Interviewer: The target is an archaeal protein containing a UDP-3-O-[3-hydroxymyristoyl] glucosamine N-acyltransferase non-repeat region domain: MTFTNDMYPRAVSDSWEICKTLVKKGASIGANATIICNTTLGEYCMIGSGAVVTRDVPAHGLVVGNPARLVGYVCKCGQPLKDEISRDDKSIKMQCSKCNNETVISIKK

The starting nanobody, numbered sequentially, is: QVQLVESGGALVQPGGSLRLSCAASGFTISDNYMRWYRQAPGKEREWVAGMMVLLDSTSYEDSVKGRFTISRDDARNTVYLQMNSLKPEDTAVYYCNVLSSAEYWGQGTQVTVSS

A model of the two together, with the target as the first chain:
């Protein structure tokens, strides 16, 4: 995996700005993934191997590709979340088919 | 921008079959979690089936397992719900849904199972 710390890497830049990547609890980063600085990797998110993350990843989010795209959600145990238990206008509650843990996913407008 | 358009809803007899289509525009289904919901008269909208298209991973609500099949046609950017062995309790408006960074809904298509 690769983390970048310079948003505008040029040899002749008249300014240099350091930016940070925040990796929250339980985030998983696949082999050869690149994480662009000034991003937050949400709790228990999963970054697919070879992905190039250019934006924040929501908690439990599964992202893949270049640029990384949100293709689904994962349980704390790493299994894809497919079974919806309930929902309201702010969130979806899902149940893991393997470990039966419940995960609440926030829906953003 | 993002649009989901369902079609294929009809009146069918019990035991019959029907295929619903959800044509997507403004995004590529292959990179998304595509889902079907339904809402019967006087009931809350309920999840029916889902597909994480990139992973070719499907799931179904217990009452439709073995009777309903979700599938895709990437060239037409369309998701299908094949419904077999239809029962009167399958009568509902069926909605297509995508869950990505935001959630989008189609307008729904009416399925009525009645003799």

How does it sit?

Designer: Its CDR1 residue Asp31 pairs with target Arg69, while Met52 in CDR2 rests on target Gly72, Pro80 and Leu81. CDR3 meets target Tyr73 and Ile92. Binder Arg35, Glu103 and framework Tyr37 engage the target's charged Glu84 and Arg87. Every structure and binding outcome here is computed, not measured.

Interviewer: What happens in the first trial, with M52Y, L55D, S57E and A102S?

Designer: It ranks worse. Binder Met52's packing and Ser57's hydrogen bond to target Lys82 are both disturbed, but no reliable pose emerges to show which matters.

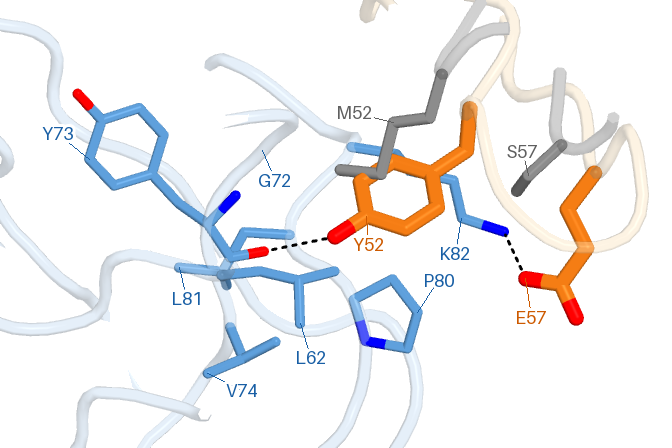
M52Y and S57E near target Pro80 and Lys82, with old side chains gray, new ones orange and target residues blue. Each close-up shows one of several predicted models, with close polar atoms joined by dashes; a bond that most other predictions lack is treated as absent in the text.

Interviewer: And Y33R with S57Q?

Designer: The pair underperforms in silico, and its placement is uncertain. Binder Tyr33 hydrogen-bonds to the backbone of target Lys82 and touches Met94; arginine may sit poorly beside that lysine's positive charge.

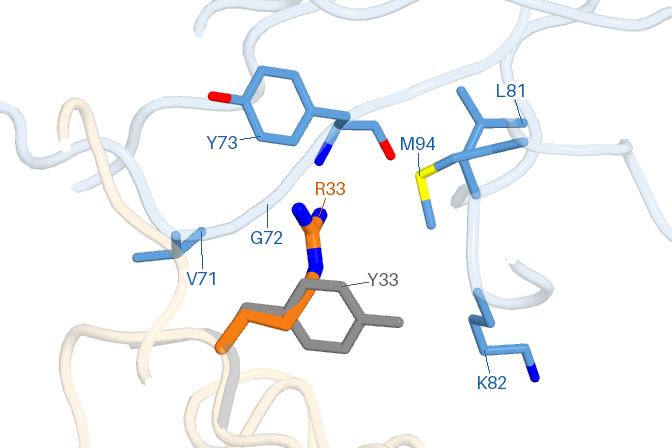
Y33R overlaid on the earlier pose, near target Lys82 and Met94.

Interviewer: What about M52T, L54M and L99P?

Designer: They come out behind in the prediction, without a dependable pose. All replace hydrophobic contacts, including binder Leu54's with target Val64 and Val71. Proline could also distort CDR3.

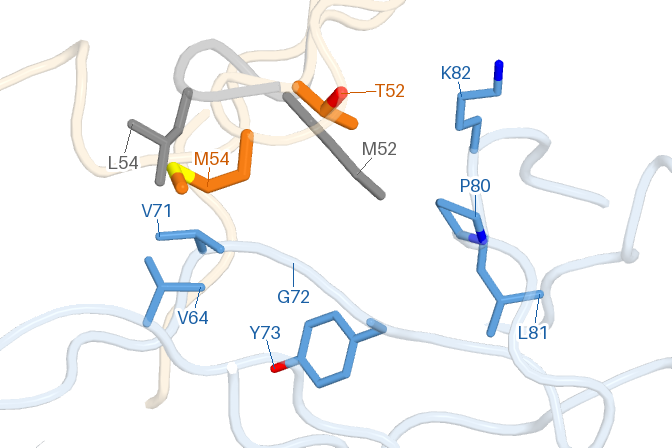
M52T and L54M overlaid on the earlier pose, near target Val71 and Pro80.

Interviewer: How do L55I, S101D and A102L fare?

Designer: They rank about level, so the starting design stays. Binder Asp101 gains a salt bridge to target Arg55, and Leu102 meets target Lys108 and Lys109, while Ile55 makes no lasting contact. Extra contacts need not improve a prediction.

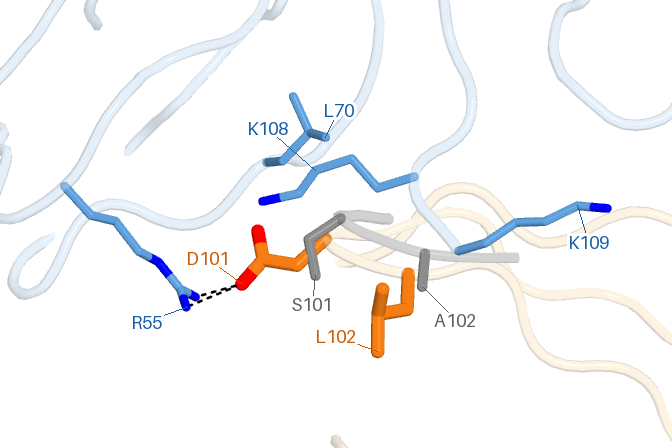
S101D and A102L beside target Arg55, Lys108 and Lys109.

Interviewer: R35Q with L54M?

Designer: That is expected to be a weaker binder. Glutamine cannot keep binder Arg35's salt bridge to target Glu84, though with the pose unresolved and another substitution present, the cause is open.

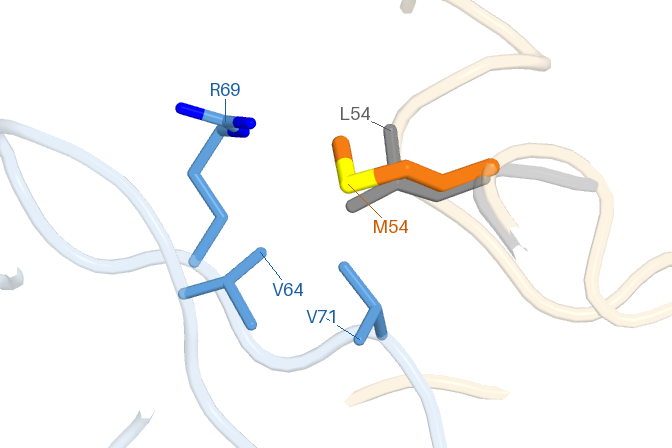
L54M overlaid on the earlier pose, near target Val64 and Val71.

Interviewer: D31Y and S101F?

Designer: This ranks far better and becomes the running best. Binder Tyr31 gives up the salt bridge but lies against target Arg69 and Val71. Where binder Ser101 only grazed the surface, phenylalanine covers target Arg55, Pro58 and Leu70. Broader nonpolar contact plausibly helps, though neither substitution can be credited alone.

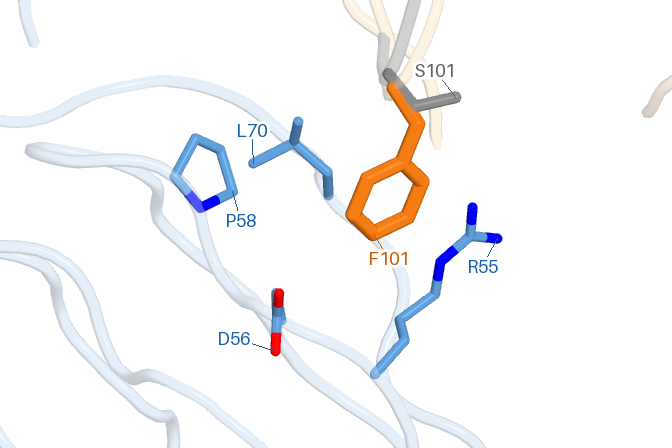
S101F beside target Arg55, Pro58 and Leu70.

Interviewer: From there, what do M52P, L54G, T58P and F101R do?

Designer: They underperform badly in silico, with no trustworthy pose. Prolines may bend CDR2 out of shape, and binder Arg101 would bring positive charge toward target Arg55.

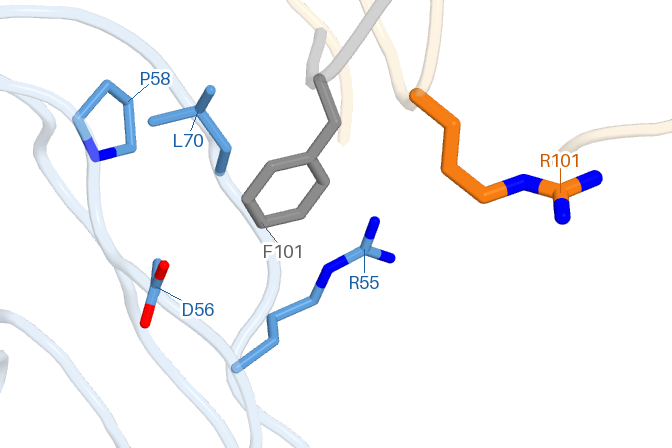
F101R overlaid on the earlier pose, near target Arg55 and Leu70.

Interviewer: R35T, M52E, L99F and E103R?

Designer: The set ranks far worse. The model cannot place it reliably, but it removes the side chains that form salt bridges with target Glu84 and Arg87, and puts charge into binder Met52's largely nonpolar site.

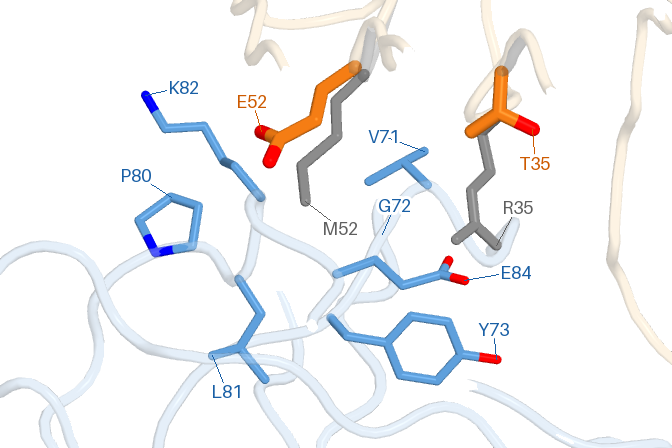
M52E and R35T overlaid on the earlier pose, near target Pro80 and Glu84.

Interviewer: M52Y with S100Y?

Designer: That comes out far behind in the prediction. Binder Met52 lay on target Gly72 and Pro80, while Ser100 only brushed target Leu70 and Tyr73. With no convincing new pose, the contacts don't explain the drop.

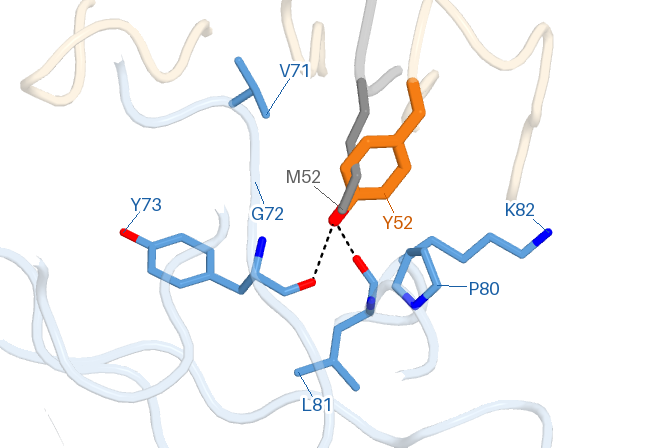
M52Y near target Gly72, Pro80 and Leu81.

Interviewer: What of Y31L and Y33V?

Designer: They rank worse. Binder Leu31 only skims target Arg69 and Val71, where tyrosine packed, and Val33 makes faint contact, as its predecessor did. Lost coverage may be the cost.

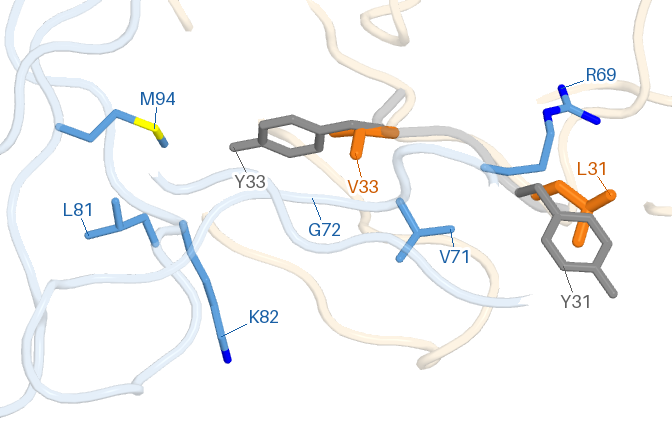
Y31L and Y33V near target Arg69, Val71 and Gly72.

Interviewer: Y31V, S100A, F101H and E103D?

Designer: A much weaker binder is expected. Binder Val31 keeps target Arg69 but loses Val71, Ala100 has no steady partner, and His101 leaves the patch phenylalanine covered. Binder Asp103 still pairs with target Arg87, but the Arg35 salt bridge to target Glu84 disappears.

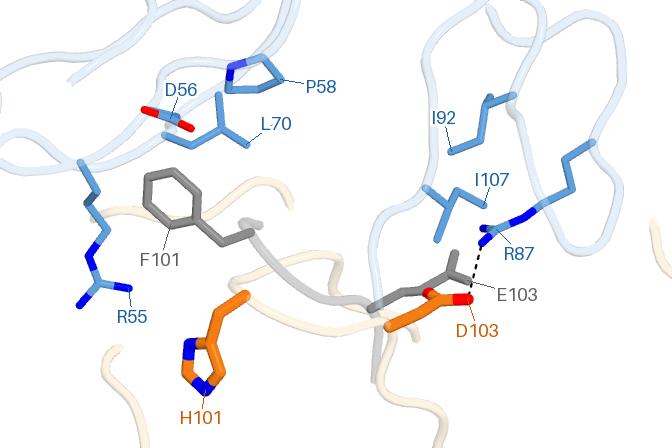
F101H and E103D with target Arg55, Leu70 and Arg87.

Interviewer: Y31F and S57H?

Designer: These underperform in silico. Binder Phe31 keeps tyrosine's partners, while His57 trades a hydrogen bond to target Lys82 for packing there and on Pro80. Losing that bond or tyrosine's hydroxyl might matter; the contacts don't settle it.

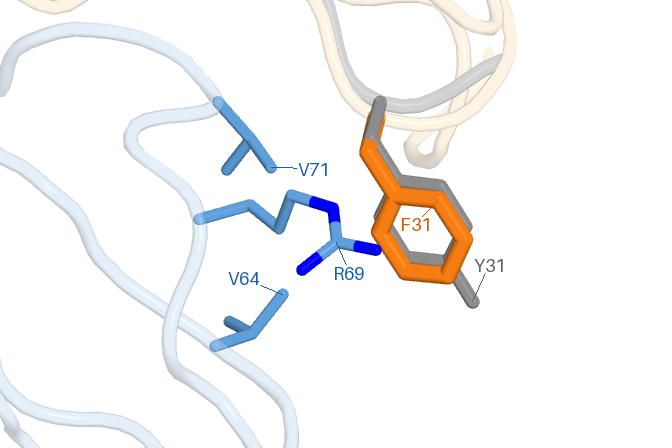
Y31F beside target Arg69 and Val71.

Interviewer: Y31L with L54G?

Designer: It ranks worse. Binder Leu31 reaches target Arg69 but not Val71, and Gly54 loses leucine's light touch on target Val64 and Val71, leaving that hydrophobic spot less covered.

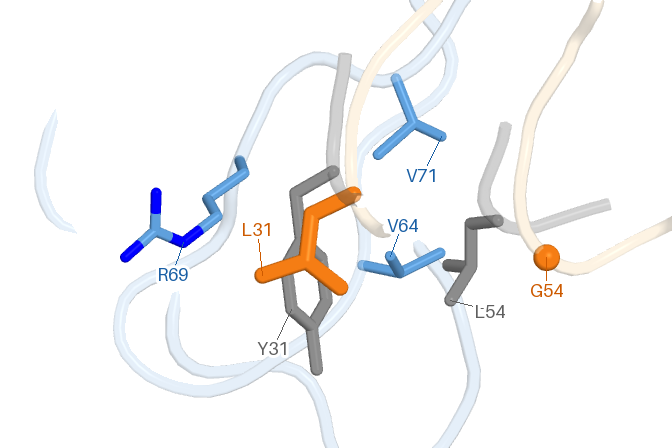
Y31L and L54G near target Val64, Arg69 and Val71.

Interviewer: M34F, M52Y and F101G?

Designer: They come out ahead in the prediction, giving a new running best. Binder Tyr52 extends methionine's packing to target Leu81 and Lys82 and hydrogen-bonds to the backbone of target Tyr73 and Leu81. Binder Gly101 gives up ring packing for a backbone hydrogen bond with target Leu70, which binder Leu99 now touches too. Binder Phe34 makes no steady contact, Tyr31 shifts to target Val64, and Arg35 loses its salt bridge. M52Y appeared in losing sets earlier, so its value seems to depend on its company.

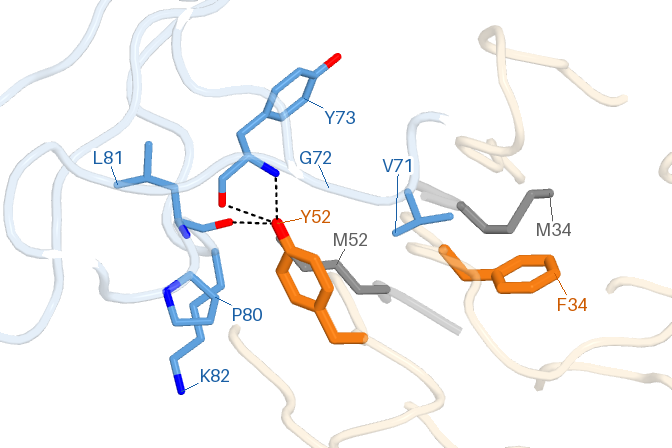
M52Y and M34F, with target Tyr73, Pro80 and Leu81.

Interviewer: On that design, Y31D, G101N and A102R?

Designer: They rank far worse. Binder Asp31 regains the salt bridge to target Arg69, but Asn101 bonds to the backbone of target Lys108 instead of Leu70, and Arg102 also leans on that lysine. Binder Leu99 loses target Leu70, Val71 and Gly72, suggesting CDR3 has slid off the strand.

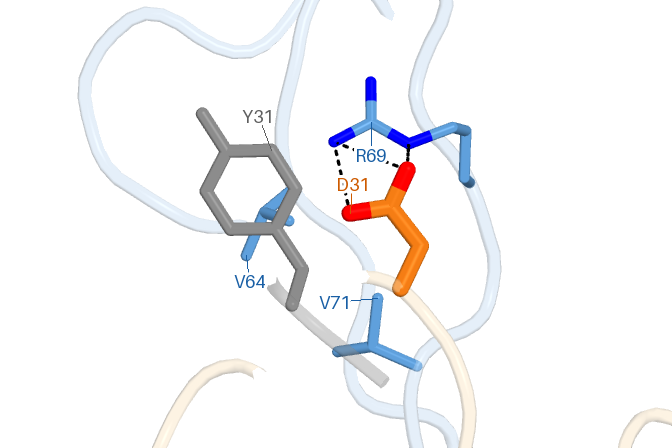
Y31D near target Val64 and Arg69.

Interviewer: Y33L, L54G, L55D and S100Y?

Designer: This outperforms the running best in silico and replaces it. Where tyrosine made glancing contacts, binder Leu33 forms a backbone hydrogen bond with target Val71 and packs on Lys82. Binder Tyr100, unlike serine, packs against and hydrogen-bonds to target Arg69, and the salt bridge to target Glu84 returns. Binder Gly54 and Asp55 have no steady partners, so Leu55's contact with target Pro80 goes. Closer pairing with the strand may outweigh that loss.

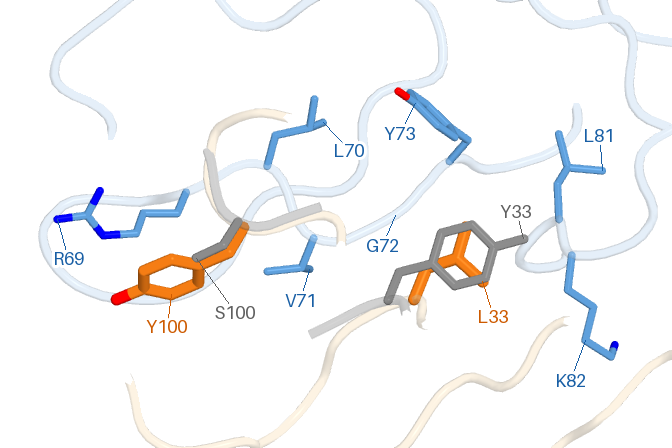
Y33L and S100Y beside target Arg69, Val71 and Lys82.

Interviewer: Y52S, L99F, Y100K and G101T?

Designer: The variant falls far behind in the prediction, with no reliable pose. Serine probably cannot span binder Tyr52's site, lysine would face target Arg69, and the other substitutions may unsettle CDR3 against target Leu70.

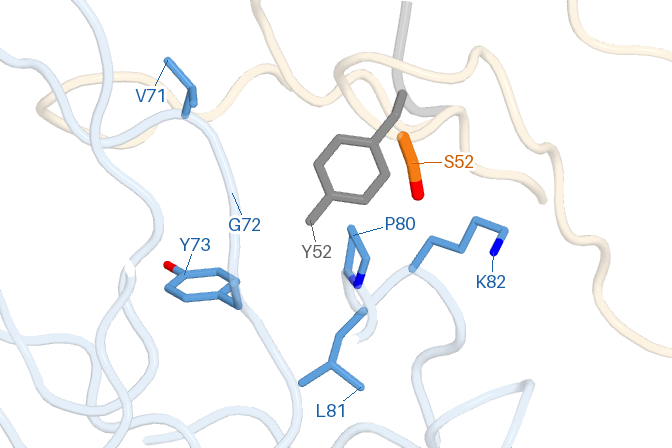
Y52S overlaid on the earlier pose, near target Tyr73 and Leu81.

Interviewer: Which design is best overall?

Designer: The one carrying D31Y, Y33L, M34F, M52Y, L54G, L55D, S100Y and S101G ranks far better than the start, with a confidently predicted interface: QVQLVESGGALVQPGGSLRLSCAASGFTISYNLFRWYRQAPGKEREWVAGMYVGDDSTSYEDSVKGRFTISRDDARNTVYLQMNSLKPEDTAVYYCNVLYGAEYWGQGTQVTVSS

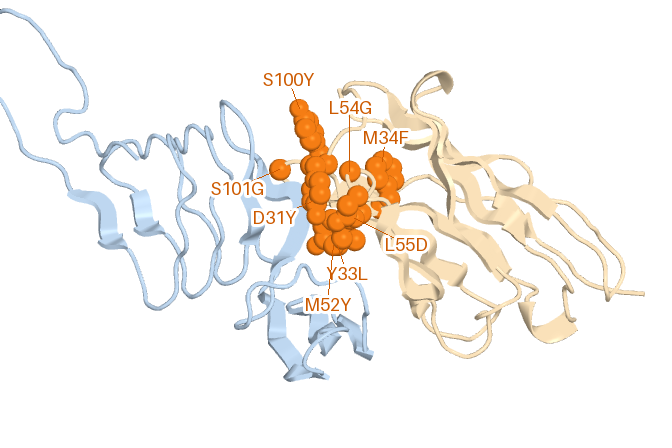
The final complex, target pale blue and binder pale orange, with side chains that differ from the start as orange spheres.

Interviewer: What does this target want from a binder?

Designer: The predictions favor close pairing with the target strand from Arg69 to Tyr73: backbone hydrogen bonds from binder Leu33 and Gly101, hydrophobic packing from Leu99, and Tyr100 against target Arg69. In that setting, binder position 52 suits tyrosine, whose ring covers target Pro80 and Leu81 while its hydroxyl can reach backbone. Tyrosine is also favored at binder position 31, though its partner shifts, ending at target Leu62.

They also favor keeping binder Arg35 and Glu103 opposite target Glu84 and Arg87, supported by framework Tyr37, Trp47 and Trp105. Prolines in the binding loops, small or charged residues at binder position 52, and new positive charges facing the target's arginines and lysines appear only in poorer designs. All came in combinations, so they are cautions rather than isolated effects.